# A nanobody interface with ribosome hibernation promoting factor

The starting design is a 118-residue nanobody modelled against ribosome hibernation promoting factor from a Rhodocyclaceae bacterium. It lies across the target's strands, helices and C-terminal tail.

Target sequence: MQVRIQAHDFDLTPALRDHVTQRVRFAMTRYRDHVHRVDVRLSDENGPRGGVDKRCRLHLRVGGLPDIVVDDTELDLYAAVTRSAERAERALGRQIRRSRSTPSQRLRDWPTETEAGTAEHA

Starting nanobody: EVQLVESGGGLVQAGGSLRLSCAASGFTFSLNDMGWYRQAPGKQRVVVASISSDGSTVYPDSVKGRFTISRDNAKNTVYLQMNSLKPEDTAVYYCAKRVDTGSSDIHWGQGTQVTVSS

Co-folded model of the target and the binder:
Amino acid sequence: MQVRIQAHDFDLTPALRDHVTQRVRFAMTRYRDHVHRVDVRLSDENGPRGGVDKRCRLHLRVGGLPDIVVDDTELDLYAAVTRSAERAERALGRQIRRSRSTPSQRLRDWPTETEAGTAEHA
Amino acid sequence: EVQLVESGGGLVQAGGSLRLSCAASGFTFSLNDMGWYRQAPGKQRVVVASISSDGSTVYPDSVKGRFTISRDNAKNTVYLQMNSLKPEDTAVYYCAKRVDTGSSDIHWGQGTQVTVSS
């Protein structure tokens, strides 16, 4: 599994690179044989304004399955990496499970309004 | 900042056709499954078509053969072609995207009204 990291608007120090690489590899351990590559894009959206502005985008290339993209923004860059990696692992697990389902099961995976979670600012 | 904007609804006579469009932004469109829901008066929103990122489609029996979902990844747009419309198809139609791959958390658009008169 290859891990490629790009940083936007700040320095990608060796310590940060090693931390991100280790965190991503750890999160993907269960599905290591499925994941060929993870592209990590780190950015600082609005430094002077403060608030929630450290962004991590993960793009997973998965063998024999559609790619997975997750994107998380947090107050802290390490938190953004950790949360996006956890979301990516969960999304990957759901995709692997879904690849074994029938078309009827895939239709039922779309919930009714009552079953669906709250949409955040659509 | 996911945004889904539906258009193409209106009033049509039974047996007629309409084509709905949904302009999508704020995510990698080509990698996401898309769906159409409808909500009839007094009913819950229910899915009427889905299209995966690889282009495969699924429909419930109530619309199969009459409705066609399609996507244009170059325009970040998903379509619903509705043919042989019946009064029972009267509903607000919503474009839908899963928050994350396979998730039960859904982003919906604002909806577009389709009214089928007899």

Numbering is sequential along each chain and follows no antibody scheme. The binder's framework residues Tyr37, Val47 and Pro60 meet a patch formed by target Leu107, Trp110 and Pro111, while its Asp33 and Asp100 form salt bridges with target Arg98 and Arg87, respectively. All structures and binding outcomes come from a computational model's assessment of each variant's interface, and none is measured. Each round modifies the baseline, the best design so far.

## CDR3 at the helix and tail

Round 1 makes p.Gly102Ala in CDR3, where glycine grazes target Arg94. Introducing this change lowers predicted affinity, and the baseline stands. The variant cannot be placed reliably; the loop may need glycine's small size or backbone freedom.

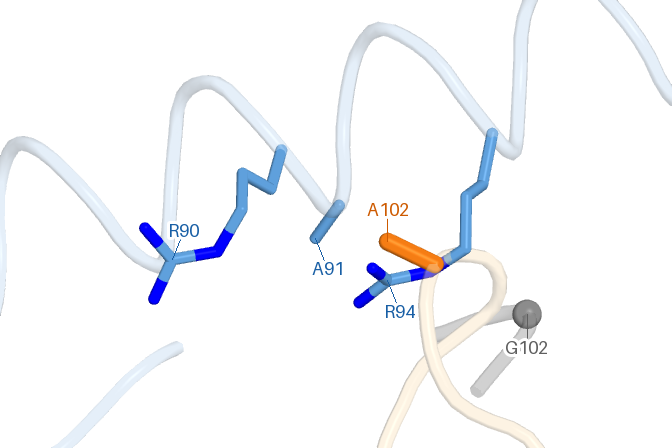
The p.Gly102Ala change overlaid on the baseline pose near target Arg90, Ala91 and Arg94, with the old residue gray, the new orange and the target blue. Here and below, any dashes link polar atoms that lie close in one sampled model; the text follows the consensus of the predictions, so the two can differ.

Round 2 makes p.Ser104Gly at a serine whose backbone hydrogen-bonds to that of target Gly117. With this change, the nanobody is predicted to bind more loosely, so serine stays. No dependable pose emerges. Glycine could make the same backbone bond, which suggests that added flexibility is the cost.

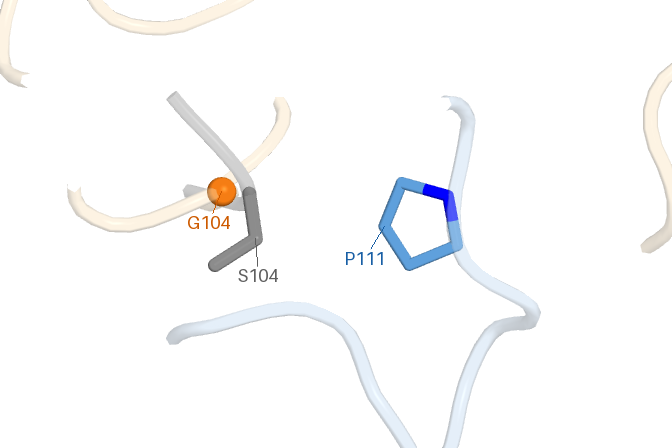
The p.Ser104Gly change overlaid on the baseline pose beside target Pro111.

Round 3 replaces the same Gly117-bonded serine through p.Ser104Pro. The predicted outcome against the baseline is a gain, and proline is carried forward. It only brushes target Pro111, Ala116 and Gly117; the backbone bond disappears, as does binder Arg98's packing against target Asp109. Contacts do not explain the gain, but proline's ring may hold the loop in a suitable shape.

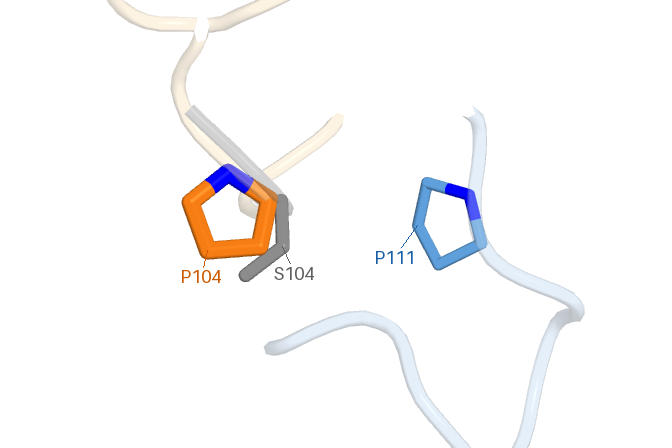
The p.Ser104Pro change beside target Pro111.

Round 4 combines p.Pro104Ala, at that lightly contacting proline, with p.Asp105Ile, at an aspartate skimming target Gly117 and Ala119. Introducing the pair sharply lowers predicted affinity, and neither is kept. The pose becomes uncertain. Lost rigidity, lost charge or both could be responsible.

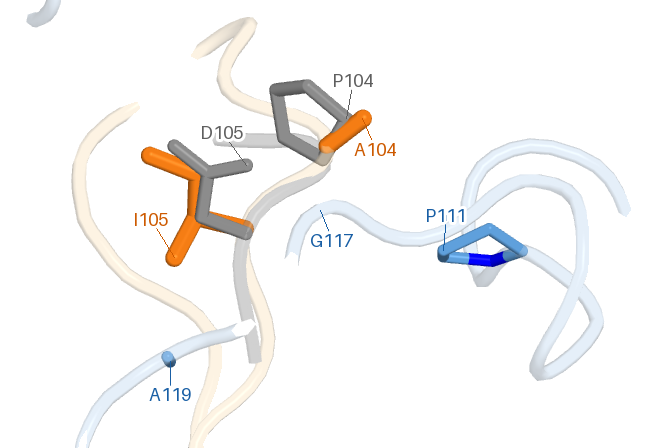
The p.Pro104Ala and p.Asp105Ile changes overlaid on the baseline pose near target Pro111, Gly117 and Ala119.

Round 5 pairs p.Ala96Val with p.Ile106Leu. The alanine scarcely reaches target Trp110, while the isoleucine rests against both Trp110 and Pro111. This variant is predicted to bind more tightly and becomes the baseline. Both new side chains pack against Trp110, and binder Ser50 gains a hydrogen bond to it, although binder Gln39, Gln44 and Arg45 lose polar links to the tail. A snugger hydrophobic fit around the indole may outweigh those losses, but neither change can be credited alone.

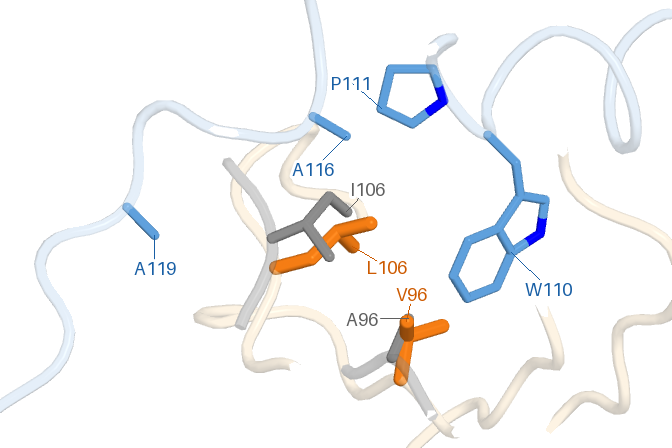
The p.Ala96Val and p.Ile106Leu changes with target Trp110, Pro111, Ala116 and Ala119.

Round 6 joins p.Leu106Phe, at the leucine against target Trp110, with p.His107Tyr, at a histidine lacking a consistent partner. Relative to the baseline, the computed outcome is a large loss, and both are discarded. The model gives no trustworthy placement. Larger rings may crowd the tail, though their effects cannot be separated.

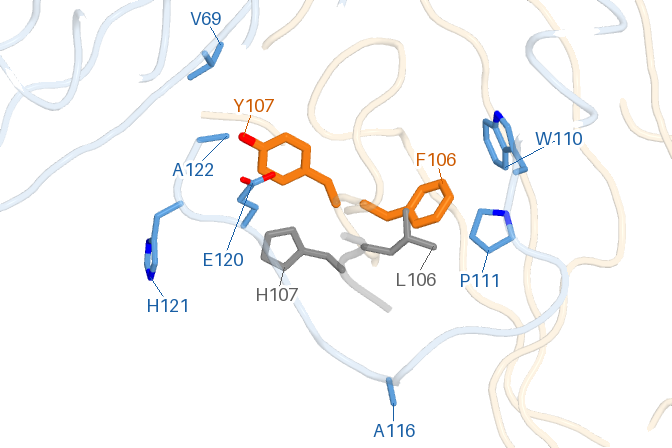
The p.Leu106Phe and p.His107Tyr changes with target residues including Val69, Trp110, Pro111 and Ala122.

## The loops around the target's arginines

Round 7 makes p.Asp33Trp in CDR1, where aspartate pairs with target Arg98 and lies against Trp110. Introducing tryptophan greatly lowers predicted affinity, so aspartate remains. The new contacts are uncertain, but a bulky neutral ring cannot preserve the salt bridge and may obstruct target Trp110.

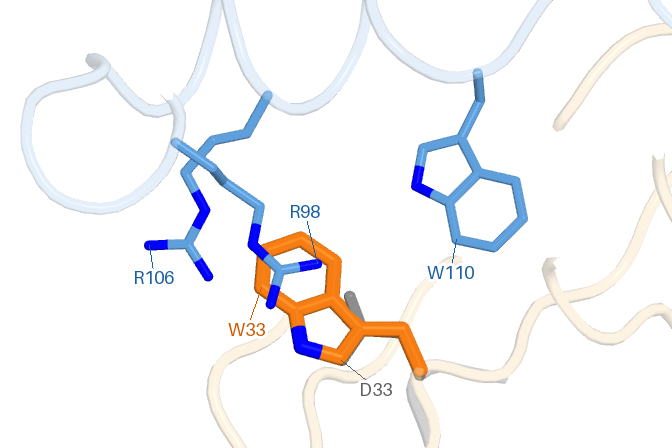
The p.Asp33Trp change overlaid on the baseline pose near target Arg98, Arg106 and Trp110.

Round 8 makes p.Gly102Trp at the CDR3 glycine, whose backbone now hydrogen-bonds to target Arg94. The nanobody is predicted to bind far more loosely, and glycine is retained. No settled pose results. Together with the alanine variant, this suggests little room for a side chain against the helix.

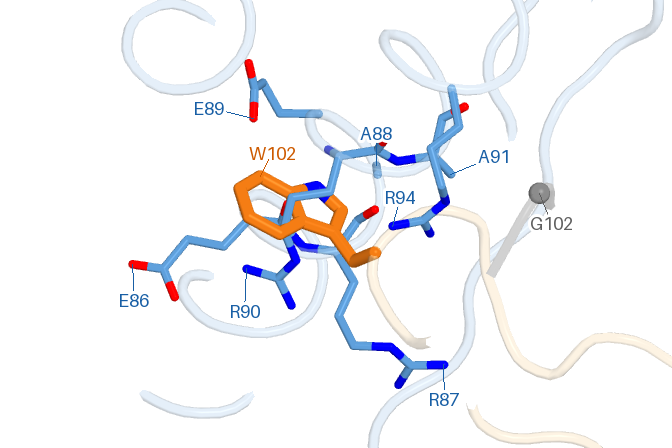
The p.Gly102Trp change overlaid on the baseline pose near target residues including Arg87, Arg90, Ala91 and Arg94.

Round 9 makes p.Ser52Ile at a CDR2 serine with no persistent target contact. The predicted result against the baseline is a gain, and isoleucine is adopted. It packs against target Arg98, plausibly using the hydrocarbon stretch of that side chain, which offers nonpolar surface despite the terminal charge. Elsewhere, binder Thr28 gains a hydrogen bond to target Arg57, and binder Leu31 and Val58 pick up packing with target Val69 and Pro103, respectively.

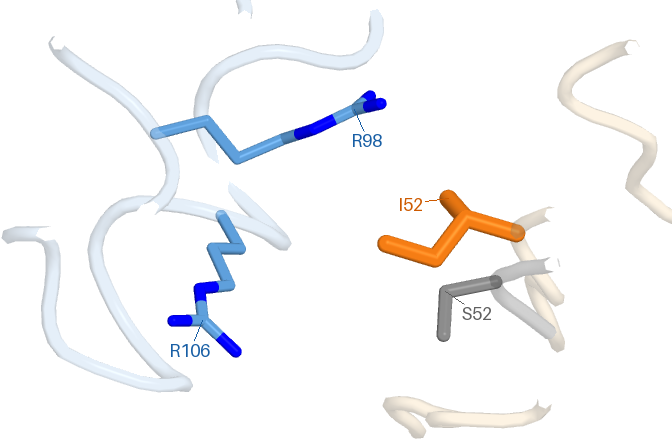
The p.Ser52Ile change with target Arg98 and Arg106.

Round 10 makes p.Ser56Asn at another CDR2 serine without a regular partner. Introducing asparagine markedly lowers predicted affinity, and the change is dropped. The variant has no reliable pose, and the contacts offer no explanation.

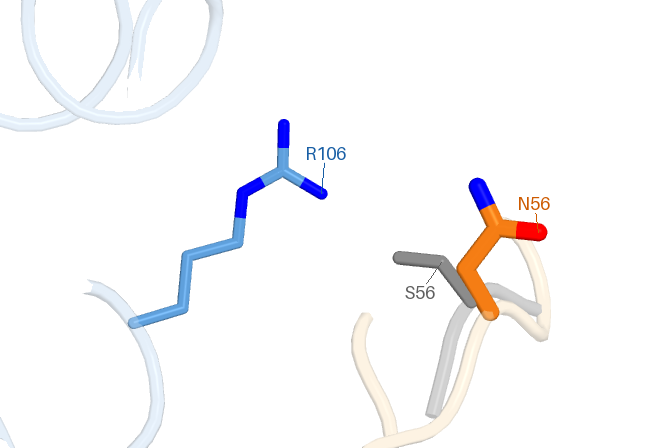
The p.Ser56Asn change overlaid on the baseline pose near target Arg106.

Round 11 makes p.Asn32Ser in CDR1, where asparagine has no lasting contact with the target. This variant is predicted to bind more tightly and becomes the baseline. Serine likewise finds no partner, and binder Arg98 loses its hydrogen bond to the backbone of target Asp109. The benefit may be indirect, perhaps through the positioning of neighbouring binder residues Leu31 and Asp33.

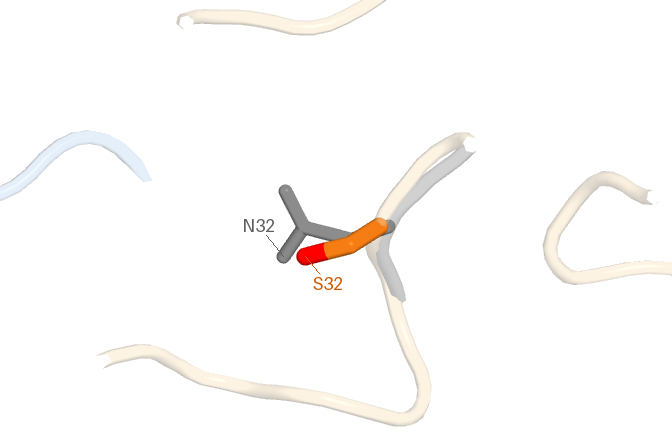
The p.Asn32Ser change, with no target residue close enough to draw.

## The CDR3 contact surface

Round 12 makes p.Pro104Met where proline just reaches target Pro111. Compared with the baseline, the computed outcome is a large loss, so proline stays. The complex is no longer confidently modelled. As with the other variants here, backbone restraint appears to matter more than side-chain reach.

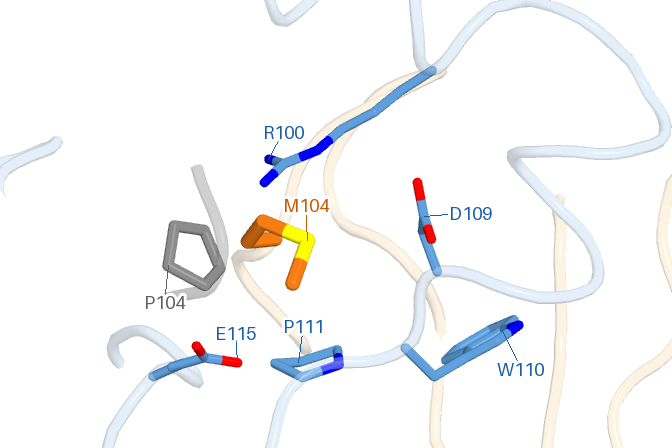
The p.Pro104Met change with target residues including Asp109, Trp110, Pro111 and Glu115.

Round 13 makes p.Asp100Ile at the aspartate bridging to target Arg87. Introducing isoleucine steeply lowers predicted affinity, and the baseline holds. Although the pose is unresolved, a likely cost is leaving this arginine-rich helix without a compensating negative charge at Arg87.

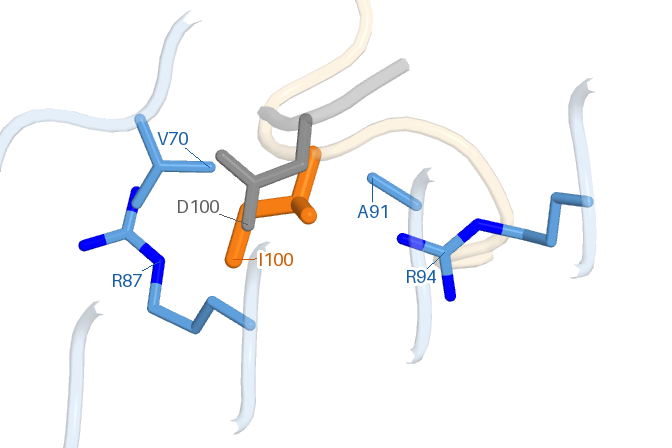
The p.Asp100Ile change overlaid on the baseline pose near target Val70, Arg87, Ala91 and Arg94.

## CDR2 and its surroundings

Round 14 makes p.Val58Ser where valine lies against target Pro103 and Leu107. The variant is predicted to bind much like the baseline, which is left unchanged. Serine keeps only the Leu107 contact. Binder Arg45 and Ser53 gain packing against target Glu113 and Pro66, respectively, while binder Leu31 loses target Val69. These shifts may roughly cancel.

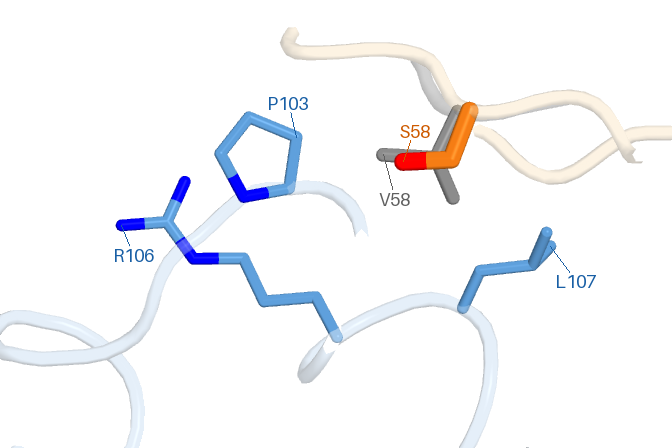
The p.Val58Ser change with target Pro103, Arg106 and Leu107.

Round 15 makes p.Ser50Lys at a serine seated against target Trp110. The predicted outcome relative to the baseline is a large loss, and serine is kept. No credible placement is found. Lysine probably overfills the space beside the indole, while bringing positive charge toward an already basic surface.

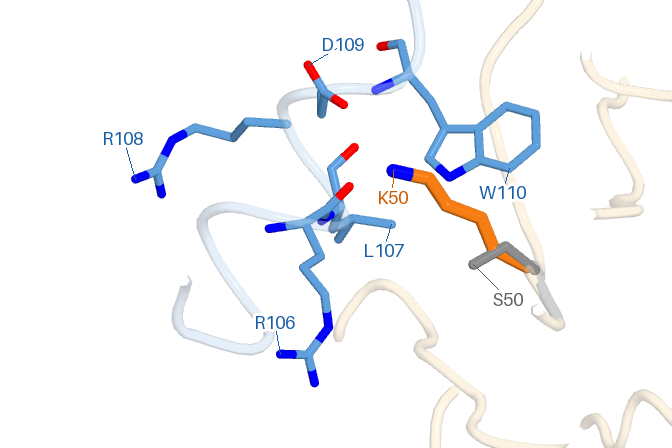
The p.Ser50Lys change overlaid on the baseline pose near target Arg106 through Trp110.

Round 16 combines p.Asp54Ala, at a CDR2 residue grazing target Pro66, with p.Asp100Ile, at the CDR3 partner of target Arg87. Introducing both greatly lowers predicted affinity, and neither is retained. The pose is again uncertain. Because p.Asp100Ile alone produces a large loss, the effect of p.Asp54Ala remains unknown.

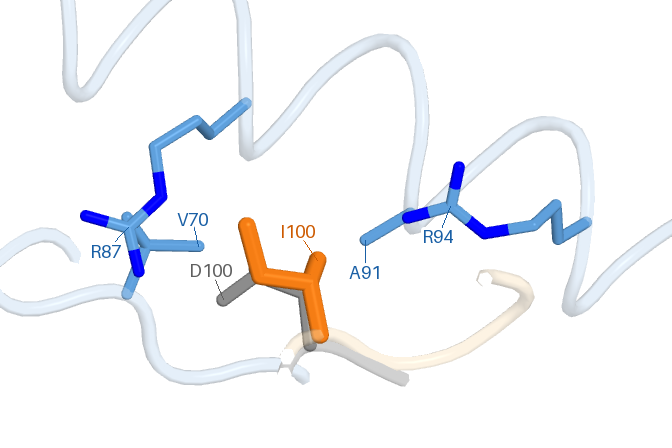
The p.Asp100Ile change from this pair overlaid on the baseline pose near target Val70, Arg87, Ala91 and Arg94.

## The interface as a whole

The best design carries p.Asn32Ser, p.Ser52Ile, p.Ala96Val, p.Ser104Pro and p.Ile106Leu. Its predicted binding is far better than the starting design's, and its interface is confidently modelled.

Final nanobody: EVQLVESGGGLVQAGGSLRLSCAASGFTFSLSDMGWYRQAPGKQRVVVASIISDGSTVYPDSVKGRFTISRDNAKNTVYLQMNSLKPEDTAVYYCVKRVDTGSPDLHWGQGTQVTVSS

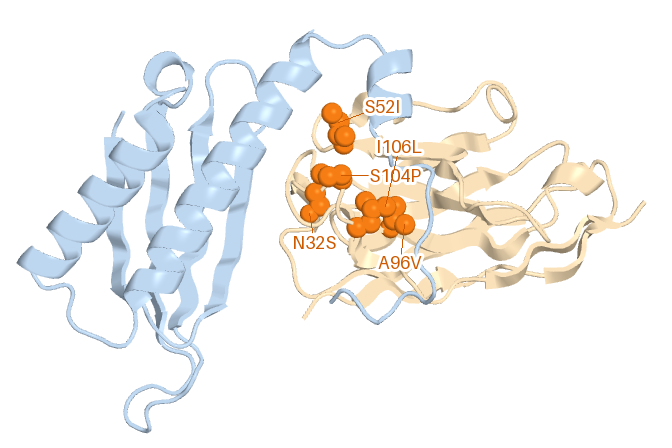
The final complex, with the target pale blue, the binder pale orange and side chains differing from the start as orange spheres.

The predictions favor a close-fitting, largely nonpolar seat for target Leu107, Trp110 and Pro111. It is built from the binder's aromatic Tyr37, aliphatic Val47, Pro60, Val96 and Leu106, and small Ser50. They also favor acidic residues at binder positions 33 and 100, opposite target Arg98 and Arg87, with isoleucine at 52 alongside the former arginine. Glycine at 102, proline at 104 and serines at 32 and 56 are preferred, possibly for loop shape, whereas position 58 accepts valine or serine. The changes to avoid, on these predictions, are replacing either salt-bridging aspartate with a hydrophobic residue, loosening CDR3 at 104, enlarging position 102, and forcing long or bulky side chains in beside target Trp110.